# Mutating a nanobody against an HU family DNA-binding protein

The target is an HU family DNA-binding protein, or possibly one domain of it. Its site is mostly helical, with adjoining loops, and mixes acidic and basic side chains with exposed tyrosines. All structures and outcomes here come from computer prediction rather than measurement, so real binding may differ.

Target sequence: MSEAADPGDELADQVSRTTGLTPEDARRVVADVLAYFTETTEEYVRRRHRELQTYGVRNDEIFARLGTELRHRPVRSPALSARQLRRIVYG

Starting nanobody: EVQLVESGGGLVQPGGSLRLSCAASGRTSNIEYNGWFRQAPGKGRELVASILASTGKTYYPDSVEGRFTISRDNAKRMVYLQMNSLRAEDTAVYYCAALVPGLFGRVTEYWGQGTQVTVSS

Computed backbone of the complex, before any changes:
Amino acid sequence: MSEAADPGDELADQVSRTTGLTPEDARRVVADVLAYFTETTEEYVRRRHRELQTYGVRNDEIFARLGTELRHRPVRSPALSARQLRRIVYG
Amino acid sequence: EVQLVESGGGLVQPGGSLRLSCAASGRTSNIEYNGWFRQAPGKGRELVASILASTGKTYYPDSVEGRFTISRDNAKRMVYLQMNSLRAEDTAVYYCAALVPGLFGRVTEYWGQGTQVTVSS
């Protein structure tokens, strides 16, 4: 049973009841939070690299930006060098 | 939300020029990148131009470098693709796209419906 899409809307209902958010707004917030926290650092790095590369950004710039983005995420992420980021994407 | 609507496609002779327009509406102030992509029959979608909203820096693949130019008009919420020296291999559906940061570091891609460009003698 998927936490994000299903009758597992129990979490969103609890949020709605305790905060006063509408059921719709509560569901949207819960979905956004869950998506953010379920993505591992490696999944984030691979996804962002793909997104930026699709728009033509060169790898040197991508890895510099990823280093900055990881430092600013609300959940603590390890500090990763450009070499480490490259290894995550290319192996 | 961002909505993108392309216009300006059509039939053109080889060597000709065409200007595509992309009208953006909704929350357009947060766009990170605008891009133009194309998809020929039986092929994957490929980038033909992009522009970083914050600096205006552009990117082009070798296949269109020197022939295509992307530009933005922020006041009109428009993105343009000027296509010169068109070739038969430029025939494709052209899509306007935007990469938009969201809450909690999320990023969303928005796409237009596409506009057909046909280069034929």

Residues are numbered sequentially along each chain, without an antibody numbering scheme. Every mutation was made in the binder, on the best design so far, called the current lead. CDR1 to CDR3 are the binder's variable loops.

## Design 1

Changing Gly35 to Phe in CDR1 and Tyr59 to Gln in CDR2 gave a poorer predicted binder. Gly35 had grazed target Tyr55, while Tyr59 had packed against target Gly56 and Val57 and hydrogen-bonded to Glu61. The variant could not be placed confidently, leaving crowding at 35 and lost ring packing at 59 as possible causes.

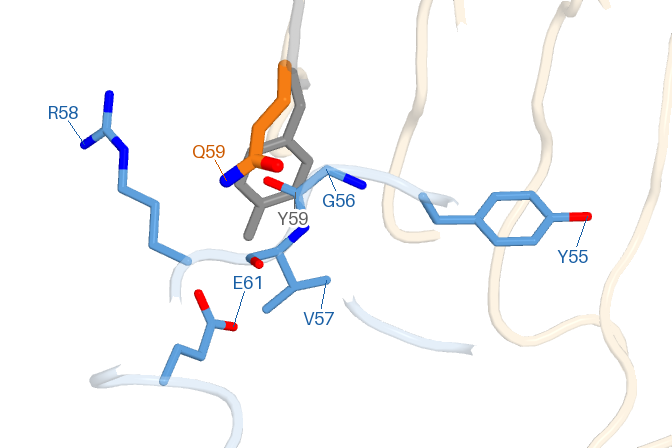
Tyr59 to Gln, overlaid on the earlier pose near target Val57 and Glu61, with the old side chain gray, the new one orange and target residues blue. In every panel, a dashed line is a polar contact in that particular model; only those that persist from model to model count as bonds in the text.

## Design 2

Glu109 to Val, in CDR3, reduced predicted binding. The glutamate had only brushed target Tyr55, yet no reliable pose emerged without it. So faint a contact does not readily explain the loss.

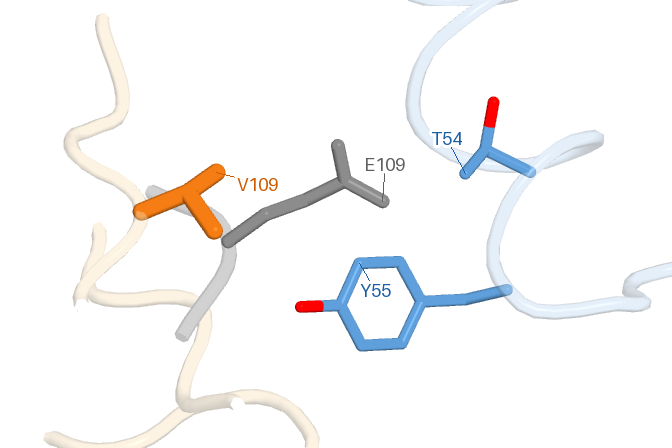
Glu109 to Val beside target Thr54 and Tyr55.

## Design 3

Predicted binding fell with Tyr33 to Asp in CDR1 and Tyr59 to Arg. Tyr33 had rested on target Tyr55 and Val57 and hydrogen-bonded to Arg65. The new pose was uncertain, but charged replacements plausibly suited the nonpolar patch around target Val57 less than the two rings had.

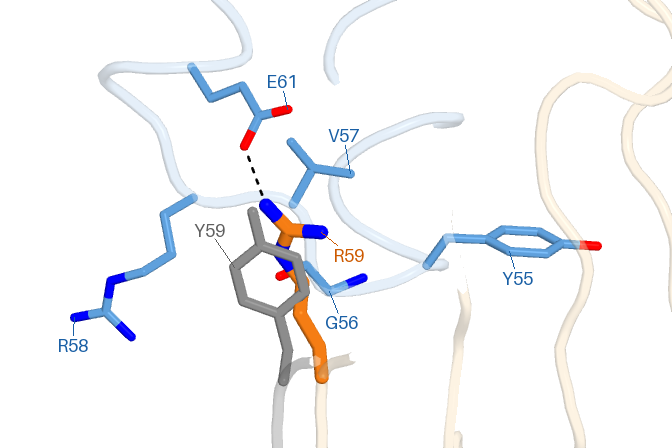
Tyr59 to Arg near target Gly56, Val57 and Glu61.

## Design 4

Glu32 to Ile in CDR1, with Gly105 to Lys in CDR3, made a poorer predicted binder. Glu32 had formed salt bridges with target Arg48 and Arg65, and Gly105 had skimmed target Tyr44 and Arg47. No dependable pose resulted. Removing an acid and adding a base beside these arginines may both have hurt.

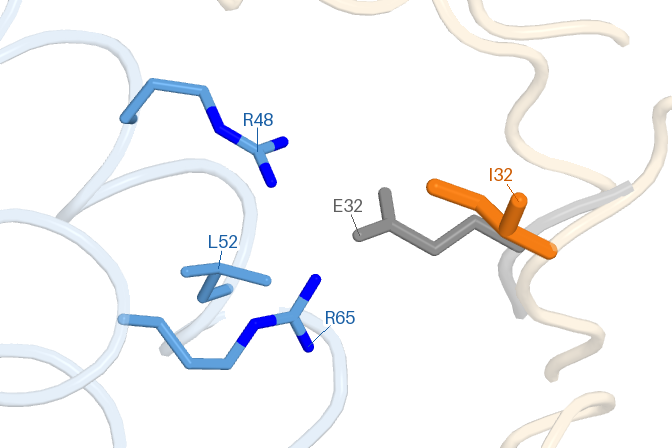
Glu32 to Ile, overlaid on the earlier pose near target Arg48 and Arg65.

## Design 5

Arg106 to Gln, in CDR3, improved predicted binding. Arginine had packed only on target Ala35; glutamine also packed on target Asp32 and hydrogen-bonded to Glu39. Elsewhere, binder Arg27 gained a salt bridge to target Asp25, although binder Glu1 approached the like-charged target Glu24. A shorter, neutral amide seemed to fit better here, and this design became the current lead.

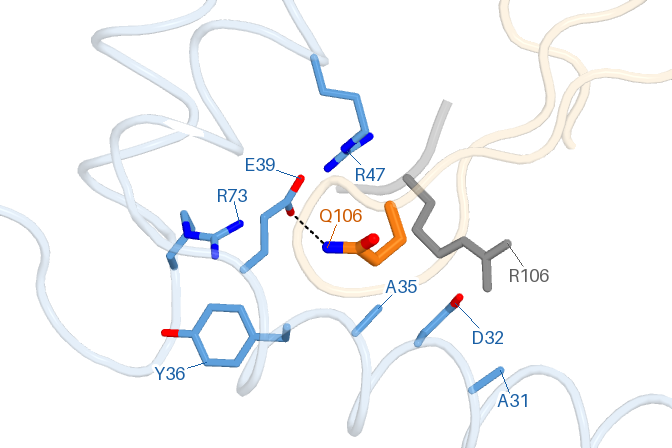
Arg106 to Gln among target Asp32, Ala35 and Glu39.

## Design 6

With Val107 to Ala in CDR3, predicted binding was essentially unchanged. Valine had packed on target Glu51, whereas alanine hardly reached Glu51 or Arg47, suggesting that this packing contributed little. The current lead stayed.

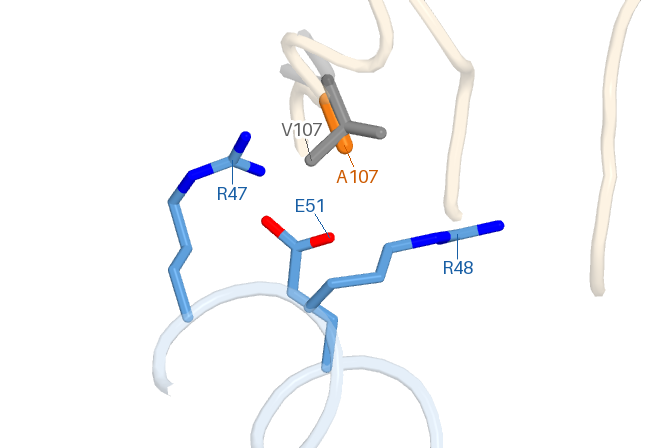
Val107 to Ala near target Arg47 and Glu51.

## Design 7

Gly105 to Tyr produced a better predicted binder. The backbone hydrogen bond to target Arg47 survived, and the new ring packed against target Tyr44, Arg48 and Glu69, apparently using surface that glycine had left bare. The mutation was carried forward.

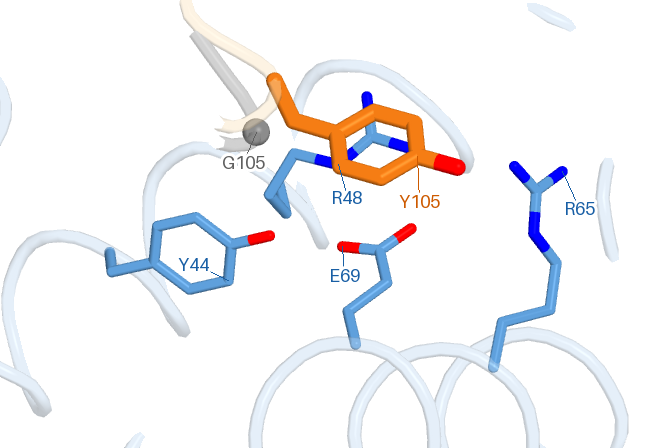
Gly105 to Tyr beside target Tyr44, Arg48 and Glu69.

## Design 8

Tyr33 to Glu, with Ser50 to Asp in CDR2, sharply reduced predicted binding. Tyr33 had covered target Leu52, Tyr55 and Val57, while Ser50 had packed on Tyr55 and hydrogen-bonded to its backbone. The variant had no trustworthy pose. Burying acids against this largely nonpolar surface would probably be costly.

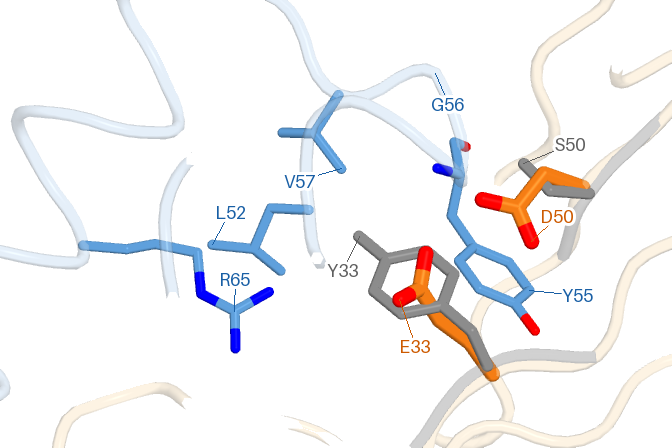
Tyr33 to Glu and Ser50 to Asp, overlaid on the earlier pose around target Tyr55 and Val57.

## Design 9

Leu103 to Asn and Gln106 to Arg, both in CDR3, gave a much poorer predicted binder. Leu103 had packed on target Val29 and Asp32, with a backbone hydrogen bond to the latter; asparagine made no lasting contact. Arg106 gave up glutamine's contacts, including hydrogen bonds to target Arg28 and Glu39, and sat near the like-charged Arg47. Binder Arg27 also lost its salt bridge and binder Tyr105 changed partners, suggesting a wider disturbance.

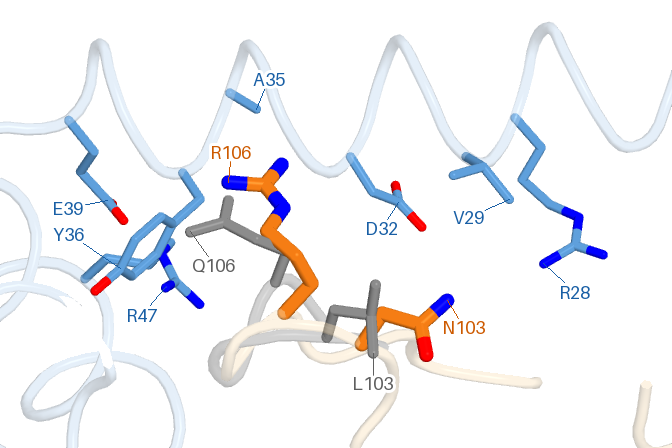
Leu103 to Asn and Gln106 to Arg near target Val29, Asp32 and Arg47.

## Design 10

Val107 to Ile left predicted binding about the same and was not kept. Isoleucine packed on target Glu51 as valine had. As with alanine, hydrocarbon size seemed to matter little here.

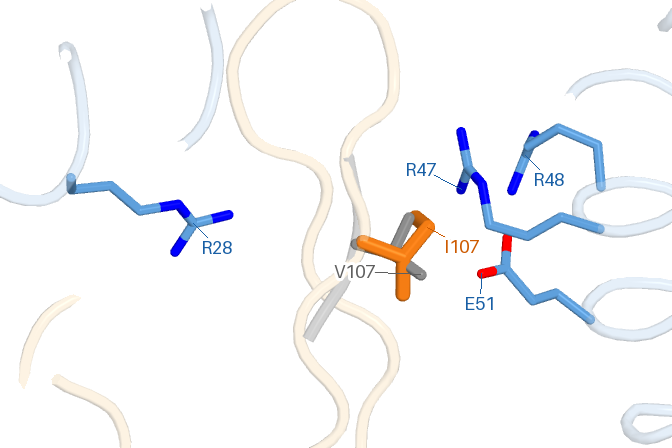
Val107 to Ile beside target Glu51.

## Design 11

Predicted binding dropped steeply with Asn34 to Asp in CDR1 and Ser50 to Asp. Asn34 had lightly touched target Tyr55, whose backbone Ser50 had hydrogen-bonded. The complex could not be modelled confidently. Aspartate at 50 may be a poor partner for that backbone, though it was never tried alone.

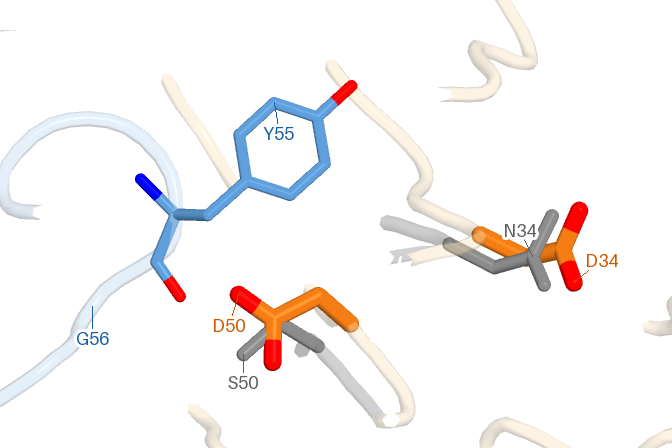
Asn34 to Asp and Ser50 to Asp near target Tyr55 and Gly56.

## Design 12

Ser50 to Gly and Leu52 to Glu, both in CDR2, yielded a better predicted binder. Glycine gave up serine's hydrogen bond and scarcely met target Tyr55. Binder Leu52 had lacked a stable contact, but glutamate formed a salt bridge with target Arg65, despite lying near Glu61. Binder Tyr59 also regained contacts with target Val57 and Glu61. Either mutation could have driven the gain, and both entered the current lead.

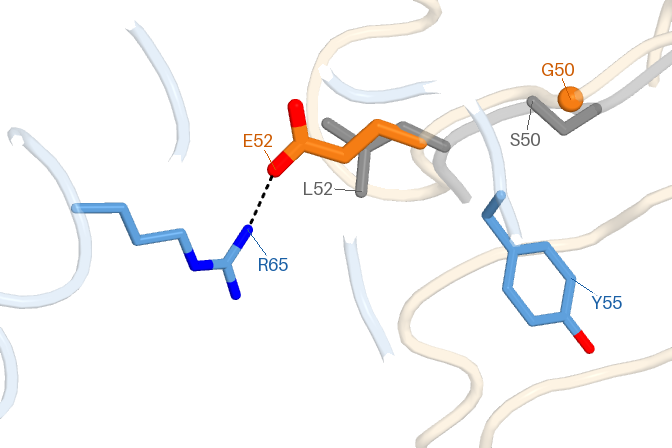
Ser50 to Gly and Leu52 to Glu near target Tyr55 and Arg65.

## Design 13

Gly102 to Glu and Leu103 to Lys, in CDR3, greatly reduced predicted binding. Gly102 had grazed target Arg28 and Asp32; glutamate found no regular partner. Lys103 still packed on target Asp32 but lost the backbone hydrogen bond. Salt bridges from binder Arg27 to target Asp25 and binder Glu32 to target Arg65 also disappeared, hinting that the binder had shifted.

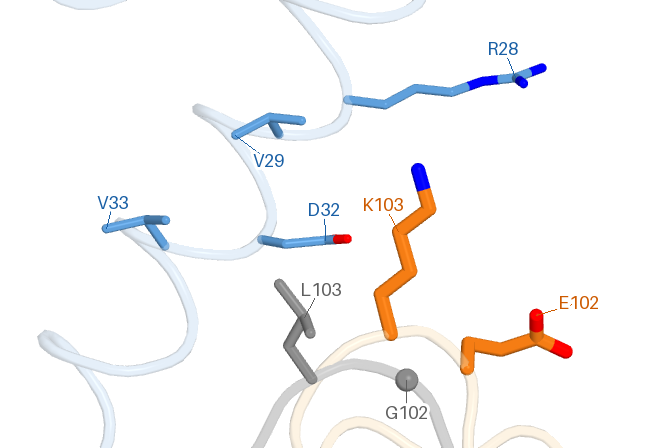
Gly102 to Glu and Leu103 to Lys near target Arg28 and Asp32.

## Design 14

Combining Tyr33 to His with Gln106 to Arg made a poorer predicted binder. Histidine kept contact with target Tyr55 and Arg65 but lost Leu52 and Val57. Arg106 traded hydrogen bonds to target Arg28 and Glu39 for a salt bridge to Asp32, while binder Glu32 lost its bridge to target Arg65. The new ion pair evidently did not offset these losses.

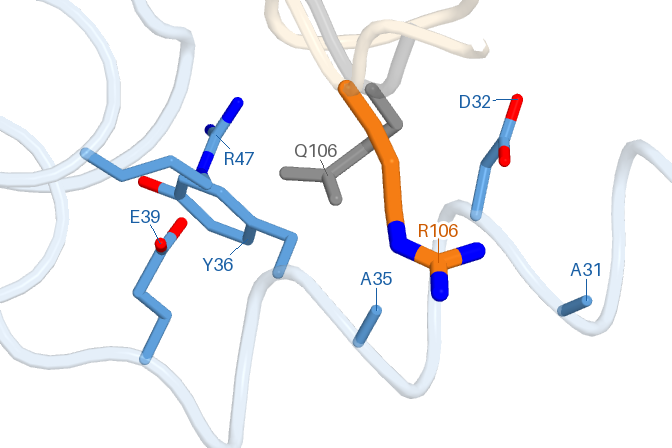
Gln106 to Arg among target Asp32, Ala35 and Glu39.

## Design 15

Predicted binding improved with Pro101 to Leu and Val107 to Thr in CDR3. Proline had brushed target Arg28, and leucine held no persistent contact. Threonine kept valine's packing on target Glu51 and added a hydrogen bond to it. Binder Glu109 now packed on target Tyr55, while binder Gln106 lost its backbone bond to target Arg28. The hydroxyl may have helped, but so might removing a rigid proline. Both mutations were kept.

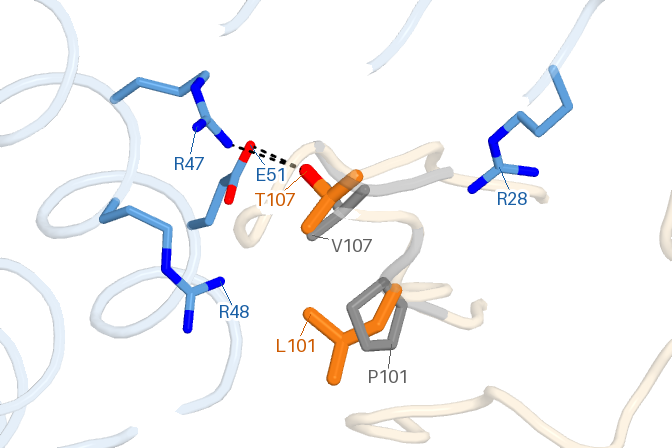
Pro101 to Leu and Val107 to Thr near target Arg28 and Glu51.

## Design 16

Tyr105 to Asn made no clear difference to predicted binding. Asparagine lost the packing on target Arg48 and Glu69, but kept the backbone bond to Arg47 and the packing on Tyr44, to which it also hydrogen-bonded. A ring thus appeared dispensable, though the current lead retained tyrosine.

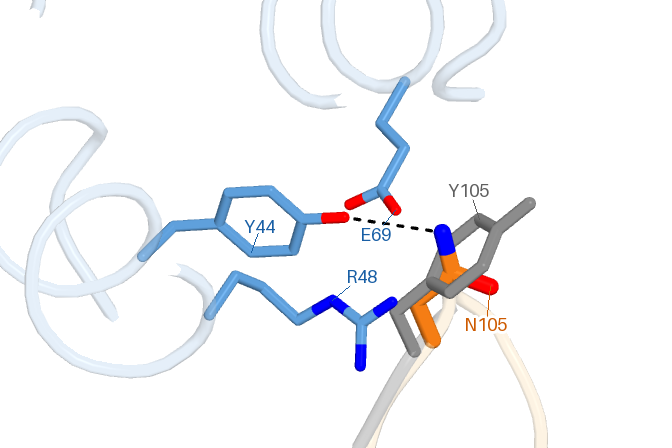
Tyr105 to Asn beside target Tyr44, Arg48 and Glu69.

## Design 17

Gly50 to Tyr with Leu103 to Gly gave a far poorer predicted binder. Gly50 had just touched target Tyr55, and Leu103 had lain against target Val29 and Asp32. No convincing pose remained. Crowding at 50, lost packing at 103, or both could have been responsible.

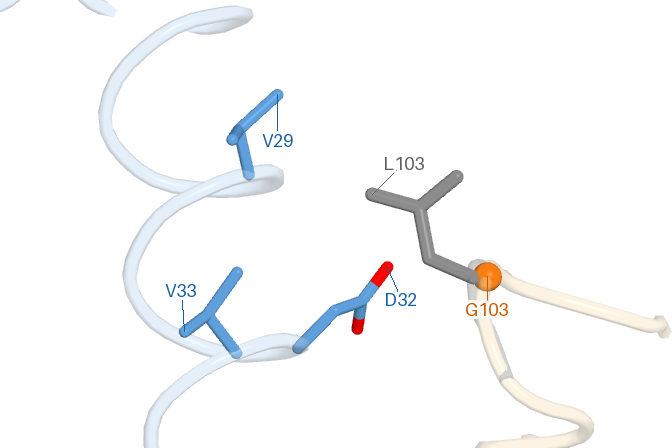
Leu103 to Gly near target Val29, Asp32 and Val33.

## Design 18

After Tyr105 to Phe, predicted binding was about level with the current lead, which stayed. Phenylalanine preserved the packing on target Tyr44, Arg48 and Glu69 and the backbone bond to Arg47, so tyrosine's hydroxyl seemed unnecessary.

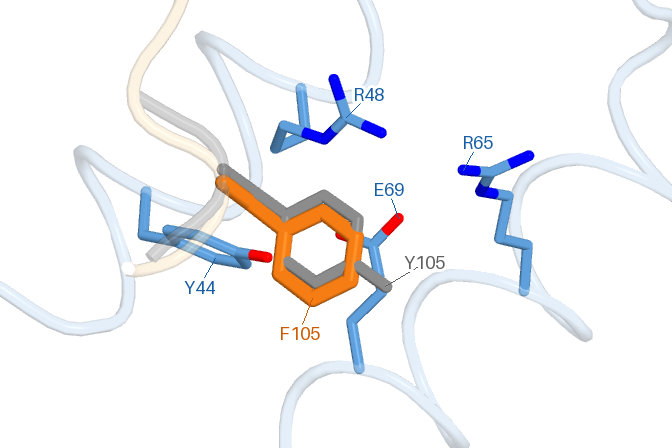
Tyr105 to Phe among target Tyr44, Arg48 and Glu69.

## Design 19

Leu99 to Pro and Leu103 to Phe, in CDR3, reduced predicted binding. Proline retained leucine's packing on target Tyr55 but lost Glu51, while Phe103 preserved the contacts with target Val29 and Asp32. Proline might have strained the loop, although the two effects could not be separated.

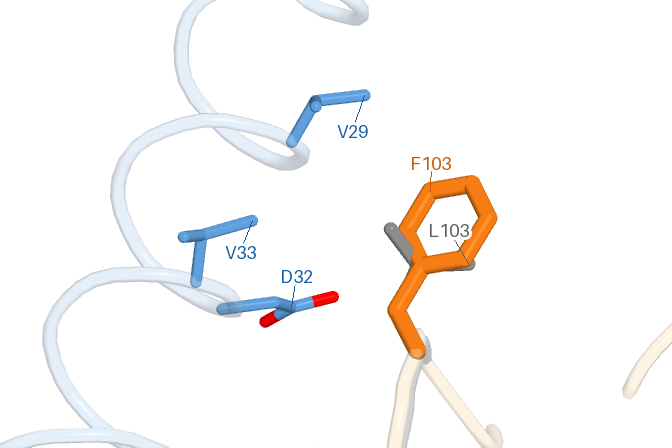
Leu103 to Phe against target Val29 and Asp32.

## The final design

Design 15 was the best overall, a far better predicted binder than the start, with a confidently modelled interface. It carried Ser50 to Gly, Leu52 to Glu, Pro101 to Leu, Gly105 to Tyr, Arg106 to Gln and Val107 to Thr.

Final sequence: EVQLVESGGGLVQPGGSLRLSCAASGRTSNIEYNGWFRQAPGKGRELVAGIEASTGKTYYPDSVEGRFTISRDNAKRMVYLQMNSLRAEDTAVYYCAALVLGLFYQTTEYWGQGTQVTVSS

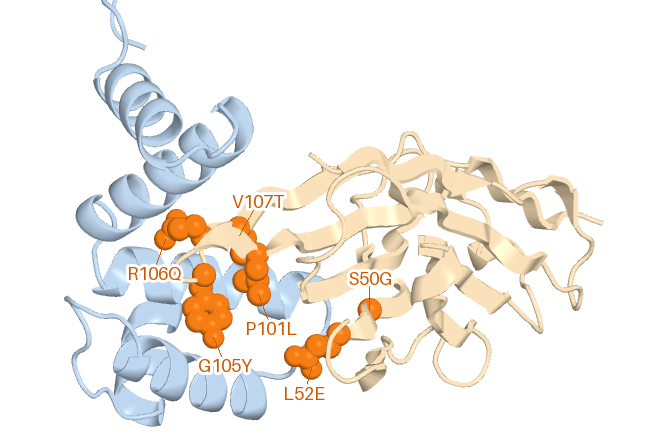
The final complex, with the target pale blue, the binder pale orange and side chains that differ from the start as orange spheres.

## What this target wants from a binder

The predictions favored aromatic and nonpolar packing around target Tyr55 and Val57, supplied by binder Tyr33, Phe37, Leu47, Tyr59 and Leu99, with Glu109 also meeting Tyr55. Beside this patch, they favored acids at binder 32, facing target Arg48 and Arg65, and at 52, facing Arg65.

In CDR3, the favored designs placed Leu103 on target Val29 and Asp32, Phe104 on target Val33 and Tyr36, and a neutral glutamine at 106 toward target Glu39. Binder position 105 did best with an uncharged side chain reaching target Tyr44; tyrosine, phenylalanine and asparagine were comparable. Position 107 tolerated several sizes, with threonine offering a hydrogen bond to target Glu51.

The predictions argued against arginine at binder 106 and valine at 109. Less certainly, because these mutations came in pairs, they disfavored replacing Glu32, Tyr33, Tyr59 or Leu103, putting proline at 99, or placing an acidic or bulky residue at 50.